Reading an interface by substitution: a nanobody on a ribosome hibernation promoting factor

The target is a ribosome hibernation promoting factor from the Bacteroidota/Chlorobiota group, a member of a protein family that helps bacteria idle their ribosomes when growth slows. The sequence used here may be one domain of it.

Target sequence: MKINITARKFKAHDTLKEFIEAEVSSLNKFTDEIMDADVILSFQNSTNSQKTAEIILKVPGQILTATETTDDFPKSVSAVVEKLNRQIQKLKTKRNNH

The binder is a nanobody, a single antibody domain that reaches its target mainly through three loops, CDR1, CDR2 and CDR3. Residues are numbered sequentially along each chain.

Starting design: QVQLVESGGGLVQPGRSLRLSCAASGYFFRYARMAWYRQAPGKQRELVASISSFGRADYADSVKGRFTISRDNGKNTVYLQMNSLKPEDTAVYYCNVYGSSYWGQGTQVTVSS

The predicted pose of the binder on its target:
Amino acid sequence: MKINITARKFKAHDTLKEFIEAEVSSLNKFTDEIMDADVILSFQNSTNSQKTAEIILKVPGQILTATETTDDFPKSVSAVVEKLNRQIQKLKTKRNNH
Amino acid sequence: QVQLVESGGGLVQPGRSLRLSCAASGYFFRYARMAWYRQAPGKQRELVASISSFGRADYADSVKGRFTISRDNGKNTVYLQMNSLKPEDTAVYYCNVYGSSYWGQGTQVTVSS
């Protein structure tokens, strides 16, 4: 799985990048089909610390995406990964059904 | 820097219980997925259980129904409750930040008559 991290209008610290890579890589425990992951970090406004993470996963035949906004990038990333994990589990259940 | 320290291993009889603890330090503990692995002599290290920052747990089939992973974010600690222990559970148990190179030193669990 190839992981790309984009931080809009700021520079993400190496520790945050390391955390994101570990969390996104955790999705591999549920499937080996993820080809690419694009992680987009942004602020929703300039007066609040509203920190958005969007993650786009490319899997065979489709794209899975989720977004979360919280007061902290690690928190937002963790929430997005949890949403994507649920989408992956639903996809596996669907593929196992007729 | 992330540090992981396991404790709670020991020698127990089959059918008994042990609780392992992993004390973690690091900026991201409360948002990180945490895991327990084990490695028996002559075998590859295997994932035993993992827990998301939201408390959702996943288990290896060999331990489902017997082991429970939990976390206390206030104490930066992850636990593995091991019930109904069997000789095949004998291994060194390692704490890990899932998907990372951060590992504890391991704690020995021996299940023997």
């Amino acid at each position: 799985m190839k992981i790309n991290i984009t931080a809009r209008k700021f520079k993400a610290h190496d520790t945050l990048k390391e955390f994101i890579e570990a969390e996104v890589s955790s999705l591999n425990k549920f499937t080996d089909e993820i080809m690419d992951a694009d992680v987009i970090l942004s602020f929703q406004n300039s007066t609040n610390s509203q920190k958005t993470a969007e993650i786009i996963l490319k899997v065979p035949g489709q794209i899975l995406t989720a977004t979360e906004t919280t007061d902290d990038f690690p928190k937002s990333v963790s929430a997005v990964v949890e949403k994507l994990n649920r989408q992956i589990q639903k996809l596996k259940t669907k593929r196992n059904n007729h | 820097q992330v540090q992981l320290v396991e404790s709670g291993g020991g020698l127990v009889q089959p059918g008994r219980s042990l609780r392992l603890s992993c004390a973690a330090s690091g900026y991201f503990f409360r948002y990180a997925r945490m895991a327990w692995y084990r490695q028996a002599p002559g075998k590859q290290r295997e994932l035993v259980a993992s827990i998301s920052s939201f408390g959702r747990a996943d288990y290896a089939d060999s331990v489902k129904g017997r082991f429970t992973i939990s976390r206390d974010n206030g104490k930066n600690t992850v636990y593995l409750q091991m019930n109904s222990l069997k000789p095949e559970d004998t291994a060194v148990y390692y704490c890990n930040v899932y998907g990372s190179s951060y590992w504890g030193q391991g704690t020995q669990v021996t299940v023997s008559s």

All structures and binding outcomes below are computed estimates, and only experiments could confirm them. In the starting model, the nanobody sits on helical parts of the target, one stretch running from Thr15 to Phe30 and another from Pro74 to Glu82. From CDR1, Phe28 lies against Thr15, Leu16, Phe19 and Pro74, Tyr31 covers Phe19, Pro74 and Lys75, and the backbones of Tyr31 and Arg33 hydrogen-bond to Ser78 and Glu23. From CDR2, Ser53 hydrogen-bonds to Ser78, Phe54 rests on Ser78, Ala79 and Glu82, Arg56 forms a salt bridge with Glu82, and Asp58 lies near Phe30. From CDR3, Tyr98 covers Ser26 and Lys29, and Tyr102 hydrogen-bonds to Glu18. Each mutant below is compared with the working design, meaning the best one so far.

The first mutant is Arg33Leu/Phe54Trp/Tyr98Arg, one change in each loop. In the working design, binder Arg33 touches Phe30 and bonds to Glu23 through its backbone, while Phe54 and Tyr98 make the contacts just described. In this mutant, predicted recognition of the target is far poorer than in the working design, which stays unchanged. The model settles on no reliable placement for the three new residues. One plausible factor is charge, since Arg98 would sit near the target's Lys29, but the changes came together and none can be singled out.

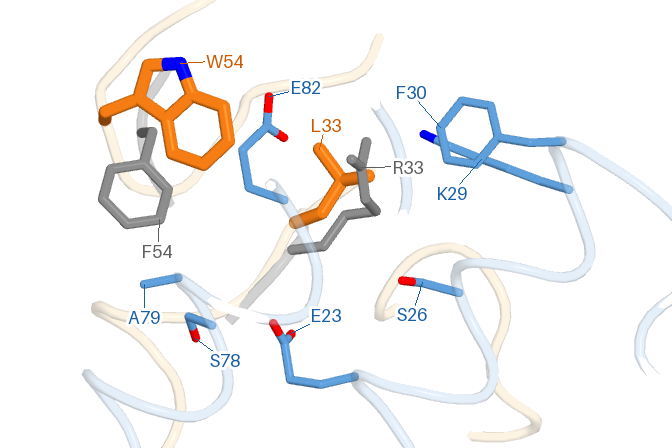
Close-up of Phe54Trp and Arg33Leu, with old side chains gray, new ones orange and target residues blue, including Glu23, Phe30, Ser78 and Glu82. The close-ups each come from a single predicted structure, whose polar contacts are dashed; the text follows the consensus of the predictions, so the two can differ.

Next comes Gly99Ala in CDR3. Binder Gly99 only grazes the target's Ala22. It seems that this change, placed in the working design, is favorable to predicted binding, and Ala99 is carried forward. The new methyl group rests on Ala22 and Ser25, so the likely gain is a small nonpolar contact where glycine has no side chain to offer.

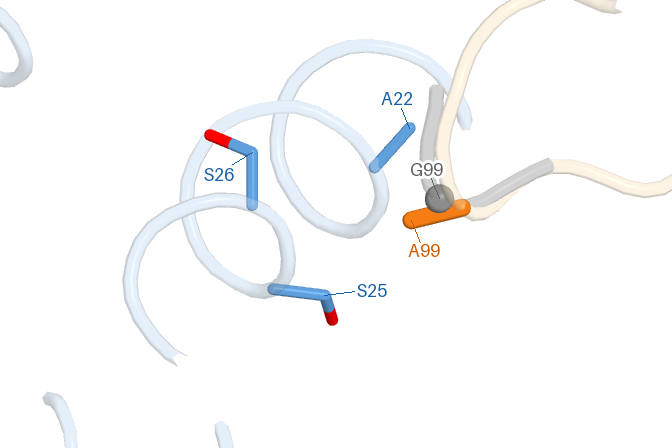
Close-up of Gly99Ala beside the target's Ala22, Ser25 and Ser26.

Tyr27Phe/Asp58Ser/Tyr98His touches all three loops again. Tyr27 lies on the target's Pro74, Asp58 on Lys29, and Tyr98 on Ser26 and Lys29. According to the prediction, the triple change makes the binder far worse at holding the target, so the working design stays. No dependable pose emerges for the new residues. Losing the negative charge of Asp58 near Lys29 may contribute, though the three effects cannot be separated.

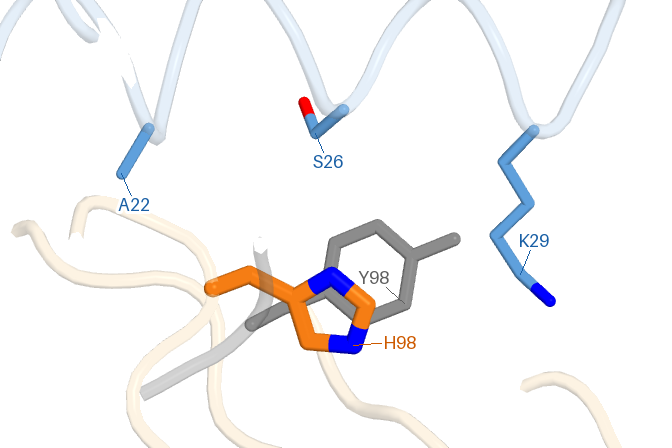
Close-up of Tyr98His, with the mutant laid onto the earlier design's pose, near the target's Ala22, Ser26 and Lys29.

Ala99Trp returns to the CDR3 position that now rests on Ala22 and Ser25. When introduced into this binder, the change greatly impairs predicted binding, and Ala99 is kept. The model cannot place Trp99 with confidence. Size is the likely problem: a spot that suits a methyl group may have no room for a large double ring.

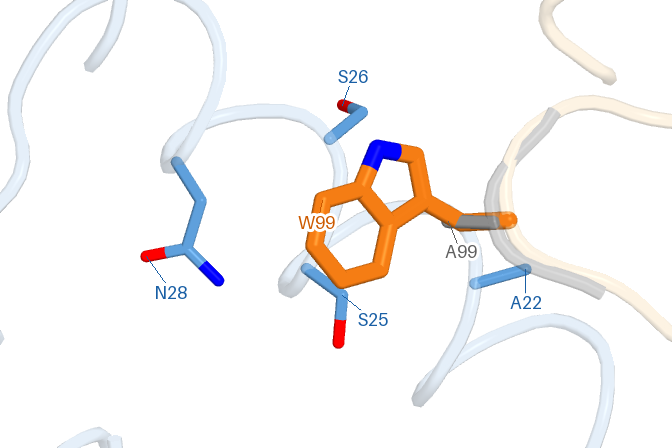
Close-up of Ala99Trp beside the target's Ala22, Ser25, Ser26 and Asn28.

Arg56Thr, in CDR2, replaces the residue that forms a salt bridge with the target's Glu82. The mutant is set against the working design, and its predicted binding is found to be superior, so Thr56 is carried forward. This is surprising on charge alone, because Thr56 only brushes Glu82 and the salt bridge is gone. Elsewhere, however, binder Tyr27 now lies on Thr15, and Asp58 forms a salt bridge with Lys29. Those gains may outweigh the loss, but the contacts do not show why they follow from this change.

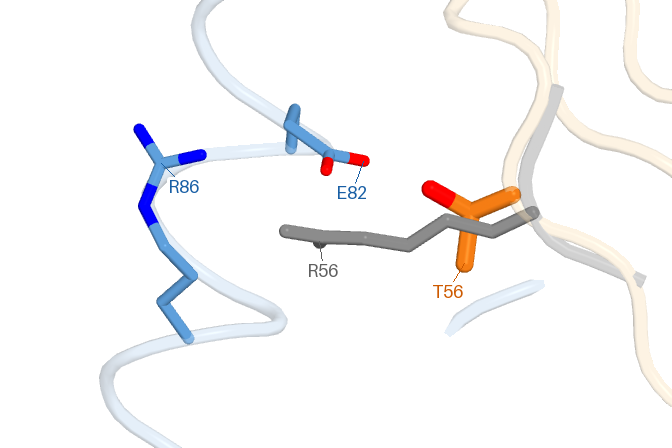
Close-up of Arg56Thr near the target's Glu82 and Arg86.

Tyr27Asn/Phe28Leu/Phe54Lys replaces three aromatic residues. Tyr27 lies on Thr15 and Phe19, Phe28 on Thr15, Leu16, Phe19 and Pro74, and Phe54 on Ser78, Ala79 and Glu82. The triple change weakens predicted binding severely, and the working design stays. None of the new side chains finds a trustworthy position. The shared loss of aromatic surface is a reasonable suspect, but no single change can be blamed.

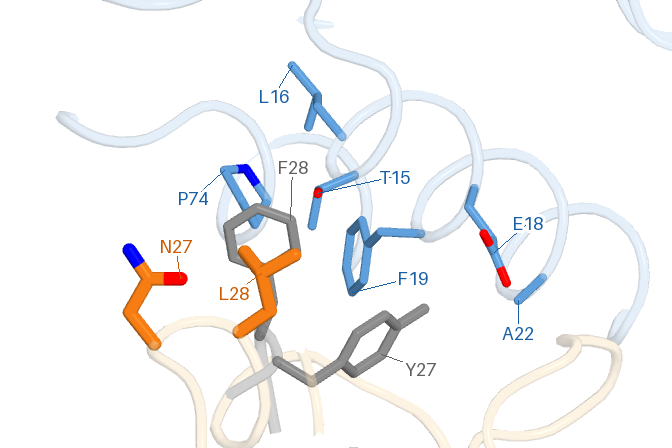
Close-up of Phe28Leu and Tyr27Asn near target residues including Thr15, Leu16, Phe19 and Pro74.

Ser52Asn is a modest polar swap in CDR2, where Ser52 just grazes the target's Glu82. In this mutant, predicted recognition of the target is about equal to that of the working design, and Ser52 is kept for now. Asn52 does form a hydrogen bond to Glu82. The lesson is that a new bond in a model need not bring a predicted gain, perhaps because a polar, probably water-exposed partner gives little net return.

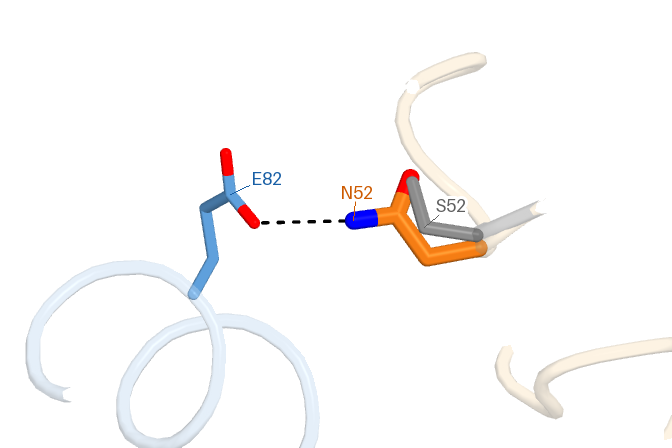
Close-up of Ser52Asn beside the target's Glu82.

Phe28Ile tests the CDR1 residue that covers Thr15, Leu16, Phe19 and Pro74. It seems that this change, placed in the working design, is unfavorable to predicted binding, and Phe28 stays. Ile28 keeps Thr15 and Phe19 but loses Leu16 and Pro74. Neighboring Tyr27 gives up its packing on Thr15 and Phe19 and hydrogen-bonds to Asp72 instead. Isoleucine is greasy enough, but it lacks the broad flat ring that probably spans this patch.

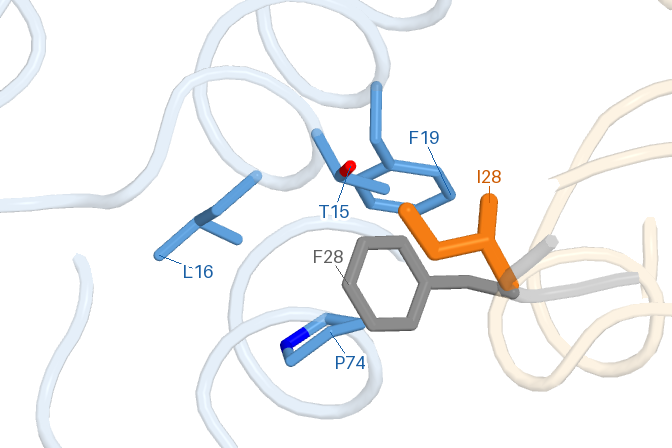
Close-up of Phe28Ile among the target's Thr15, Leu16, Phe19 and Pro74.

Tyr27Lys changes the neighbor, which lies on the target's Thr15 and Phe19. According to the prediction, this makes the binder worse at holding the target, and Tyr27 stays. Lys27 finds no lasting partner, and Ala99 loses its contact with Ala22, although Arg33 gains one with Phe30. A flexible, charged chain is likely a poor replacement for an aromatic ring beside Phe19.

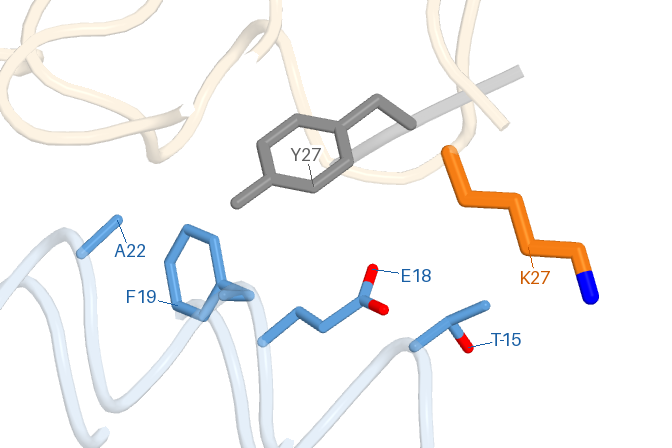
Close-up of Tyr27Lys near the target's Thr15, Glu18, Phe19 and Ala22.

Tyr31Asn alters a central CDR1 residue, which covers the target's Phe19, Pro74 and Lys75 and bonds to Ser78 through its backbone. When introduced into this binder, the change greatly impairs predicted binding, so Tyr31 remains. The model gives no reliable pose for Asn31. Asparagine is small and polar, and probably cannot replace the ring's cover over Phe19 and Pro74.

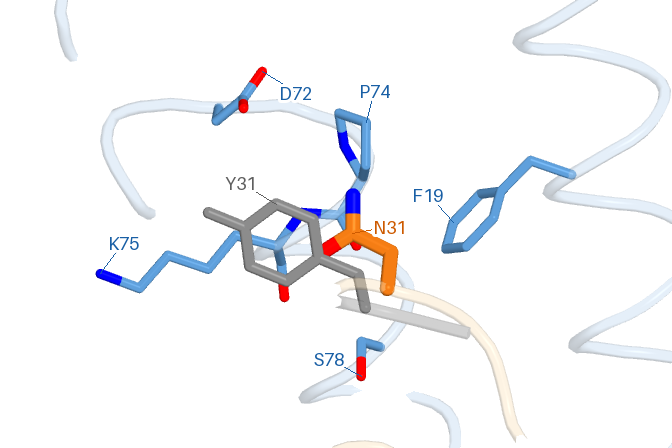
Close-up of Tyr31Asn, with the mutant laid onto the earlier design's pose, near the target's Phe19, Asp72, Pro74, Lys75 and Ser78.

Tyr31Trp/Ser52Asn/Ser101Lys combines changes in all three loops. Tyr31 makes the contacts just listed, Ser52 grazes Glu82, and Ser101 has no steady contact with the target. The mutant is set against the working design, and its predicted binding is found to be superior, so all three changes are carried forward. Trp31 keeps every contact of Tyr31 and adds packing on Ser78, Asn52 hydrogen-bonds to Glu82, and Lys101 comes within slight reach of Glu18. A larger ring and a favorable charge could both help. Ser52Asn alone was neutral earlier, but how the gain divides remains open.

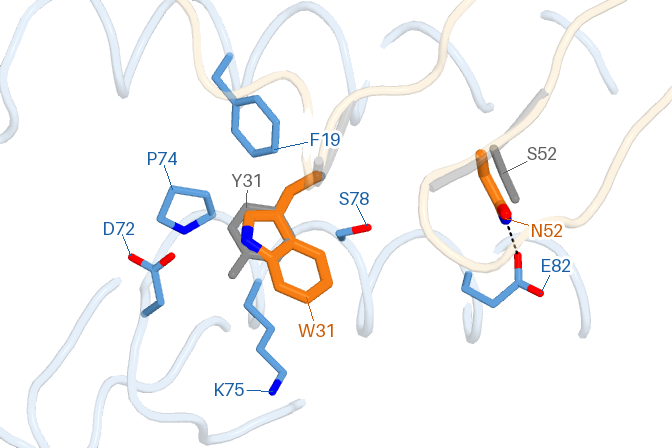
Close-up of Tyr31Trp and Ser52Asn near target residues including Phe19, Pro74, Lys75, Ser78 and Glu82.

Phe28Gln goes back to the residue that rests on Thr15, Leu16, Phe19 and Pro74. The change weakens predicted binding severely, and Phe28 stays. Gln28 hydrogen-bonds to the backbone of Thr15 and still touches Phe19 and Pro74, but Leu16 is lost, and so are Tyr27's packing on Phe19 and its hydrogen bond to that residue's backbone. One polar bond probably cannot repay the lost nonpolar surface.

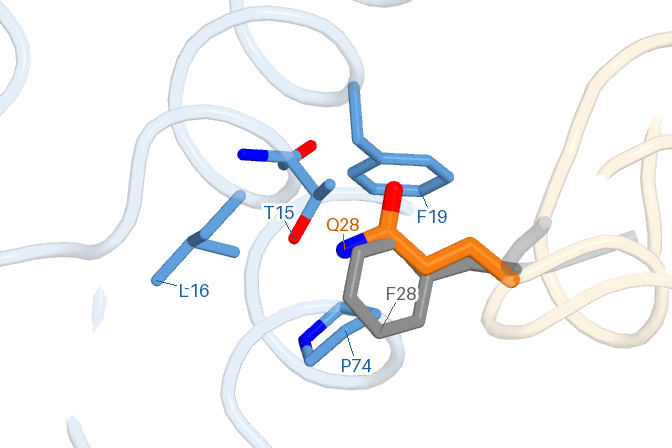
Close-up of Phe28Gln among the target's Thr15, Leu16, Phe19 and Pro74.

Lys101Gly removes the CDR3 side chain that lightly touches the target's Glu18. In this mutant, predicted recognition of the target is poorer than in the working design, and Lys101 is kept. Gly101 makes no steady contact. The likely loss is a mild attraction between lysine's positive charge and Glu18, though glycine may also loosen the loop.

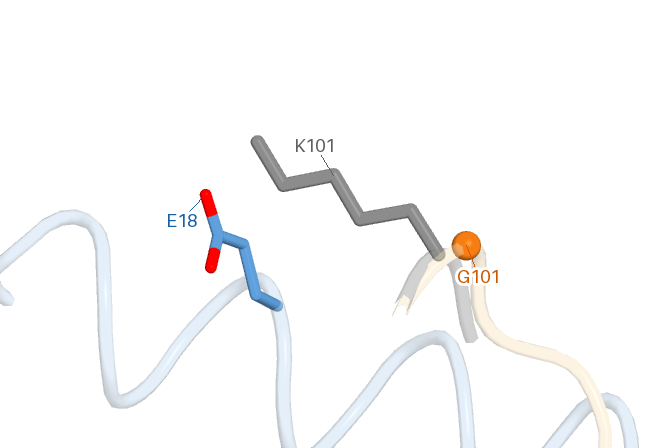
Close-up of Lys101Gly beside the target's Glu18.

Ala99Gly reverses the earlier alanine change, now that Ala99 rests on Ala22. It seems that this change, placed in the working design, is unfavorable to predicted binding, so Ala99 stays. Gly99 only skims Ala22. The result agrees with the earlier comparison and again suggests that one methyl group is useful here.

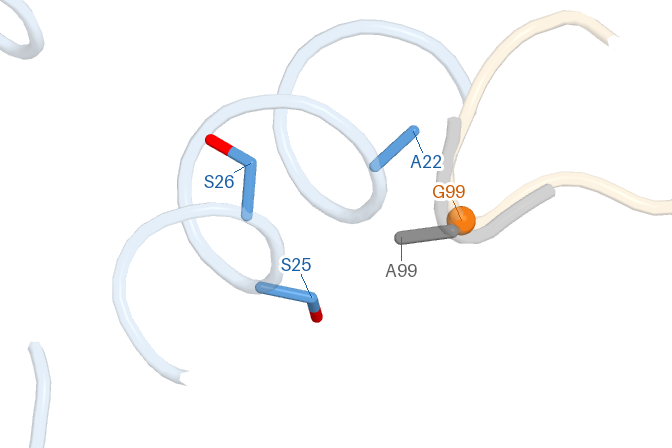
Close-up of Ala99Gly beside the target's Ala22, Ser25 and Ser26.

Ala32Met/Asn52Arg/Asp58Trp enlarges three side chains. Ala32 lies against the target's Phe19, Asn52 hydrogen-bonds to Glu82, and Asp58 packs on Lys29 and forms a salt bridge with it. According to the prediction, the triple change makes the binder far worse at holding the target, and the working design stays. No dependable pose appears for the new residues. Added bulk and the lost charge of Asp58 are both plausible causes, and this mutant cannot separate them.

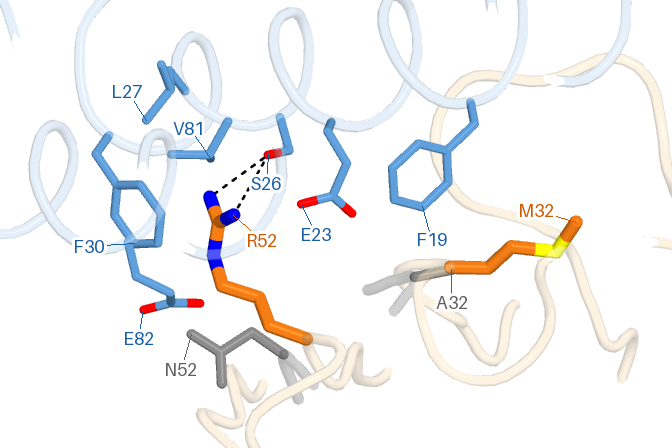
Close-up of Asn52Arg and Ala32Met near target residues including Phe19, Glu23, Phe30 and Glu82.

Phe28Val puts a smaller nonpolar residue on the Thr15, Leu16, Phe19 and Pro74 patch. When introduced into this binder, the change greatly impairs predicted binding, and Phe28 stays. Val28 reaches only Phe19 and Pro74. The side chain is nonpolar but probably too short to cover the rest.

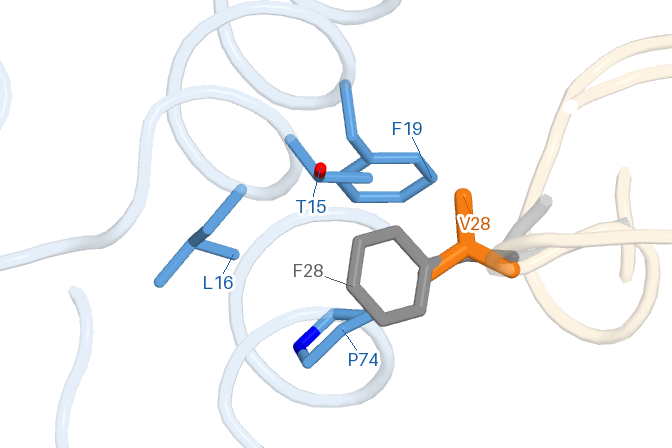
Close-up of Phe28Val among the target's Thr15, Leu16, Phe19 and Pro74.

Phe28Trp goes the other way in size at the same position. The mutant is set against the working design, and its predicted binding is found to be inferior, so Phe28 stays. Yet Trp28 touches the same four target residues, so the contacts do not explain the drop. A slightly strained fit for the bulkier ring is possible, but that is only a guess.

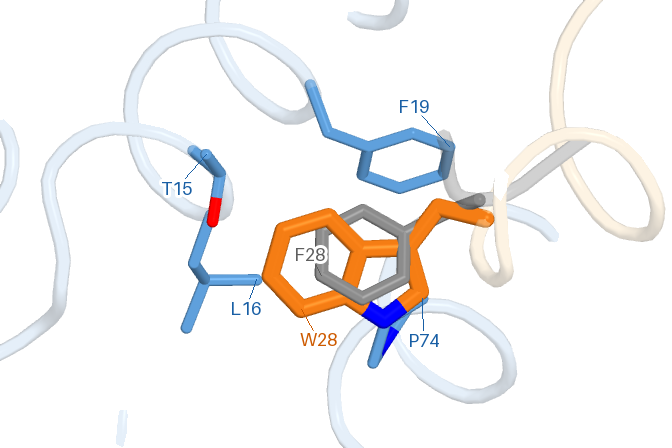
Close-up of Phe28Trp among the target's Thr15, Leu16, Phe19 and Pro74.

Asp58Leu tests the CDR2 residue that packs on Lys29 and forms a salt bridge with it. The change weakens predicted binding severely, and Asp58 is kept. Leu58 still packs on Lys29 and adds Phe30, so contact is not what is missing. The likely loss is the negative charge that answers the lysine.

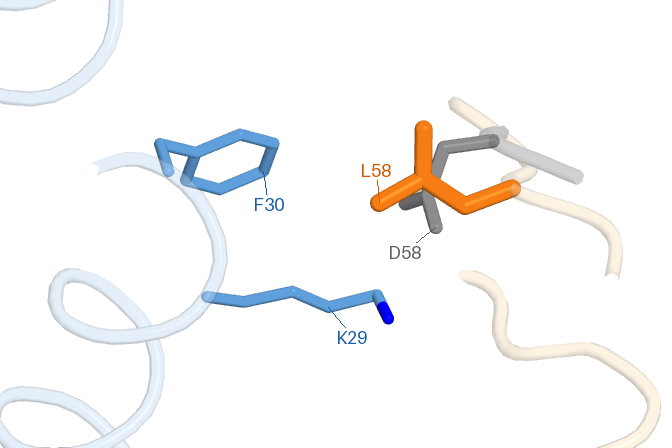
Close-up of Asp58Leu beside the target's Lys29 and Phe30.

Trp31Tyr/Asn52Lys/Ala99Leu changes three residues at once. Trp31 covers Phe19, Pro74, Lys75 and Ser78 and bonds to Ser78 through its backbone, Asn52 hydrogen-bonds to Glu82, and Ala99 rests on Ala22. In this mutant, predicted recognition of the target is far poorer than in the working design, which again stands. The model finds no reliable pose for the new residues. Tyr31 served in earlier working designs, so it seems an unlikely sole cause; the bulk of Leu99 is a candidate, but the mutant does not isolate it.

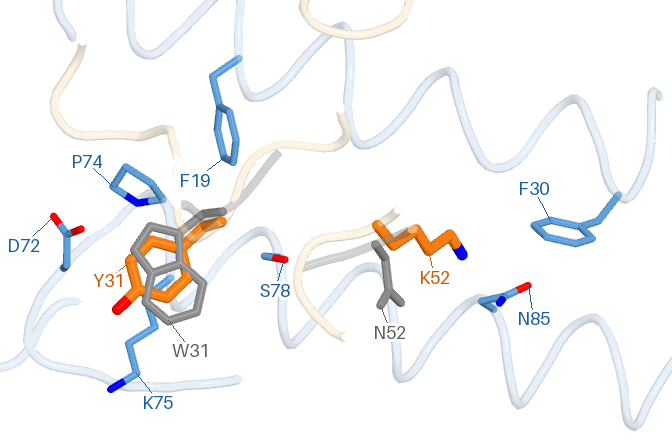
Close-up of Trp31Tyr and Asn52Lys near target residues including Phe19, Pro74, Lys75, Ser78 and Asn85.

The best design overall is therefore the working design that carries Tyr31Trp, Ser52Asn, Arg56Thr, Gly99Ala and Ser101Lys. Its predicted binding is far better than that of the starting design, and its modelled interface is confident.

Final design: QVQLVESGGGLVQPGRSLRLSCAASGYFFRWARMAWYRQAPGKQRELVASINSFGTADYADSVKGRFTISRDNGKNTVYLQMNSLKPEDTAVYYCNVYASKYWGQGTQVTVSS

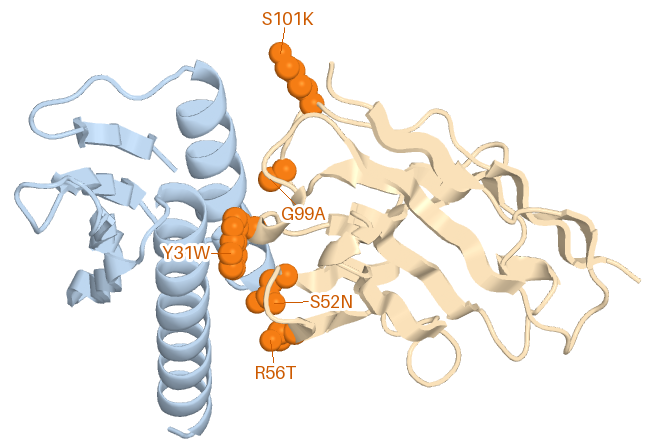
The whole final complex, with the target pale blue, the binder pale orange and the side chains that differ from the start shown as orange spheres.

What does this target want from a binder? The predictions favor an aromatic CDR1 surface over Thr15, Leu16, Phe19 and Pro74. Position 28 is the clearest case: phenylalanine is preferred to isoleucine, valine, glutamine and even tryptophan, so neither greasiness nor size is enough alone. Position 27 favors tyrosine over lysine. Position 31 needs a large ring rather than asparagine; tryptophan looks promising there, though it arrived with other changes.

Around this surface, charge and size matter. Position 58 favors aspartate facing the target's Lys29, and leucine is a poor substitute even though it keeps contact. Position 99 favors alanine, with glycine too little and tryptophan too much. Position 101 favors lysine over glycine near Glu18, while its advantage over the original serine is untested on its own. Near Glu82, threonine at position 56 is preferred to arginine despite the lost salt bridge, and at position 52 asparagine and serine score alike when compared alone.

Some contacts remain less certain. Phe54 and Tyr98 appear to anchor the edges of the interface, but they were changed only in groups, and Ser53 and Tyr102 were never changed, so keeping them is caution rather than a demonstrated need. The predictions advise against trading the CDR1 rings for small or polar residues, crowding position 99, or removing the negative charge at position 58. They also advise against judging a change by its contacts alone, since a new hydrogen bond can bring nothing and a lost salt bridge can accompany a gain.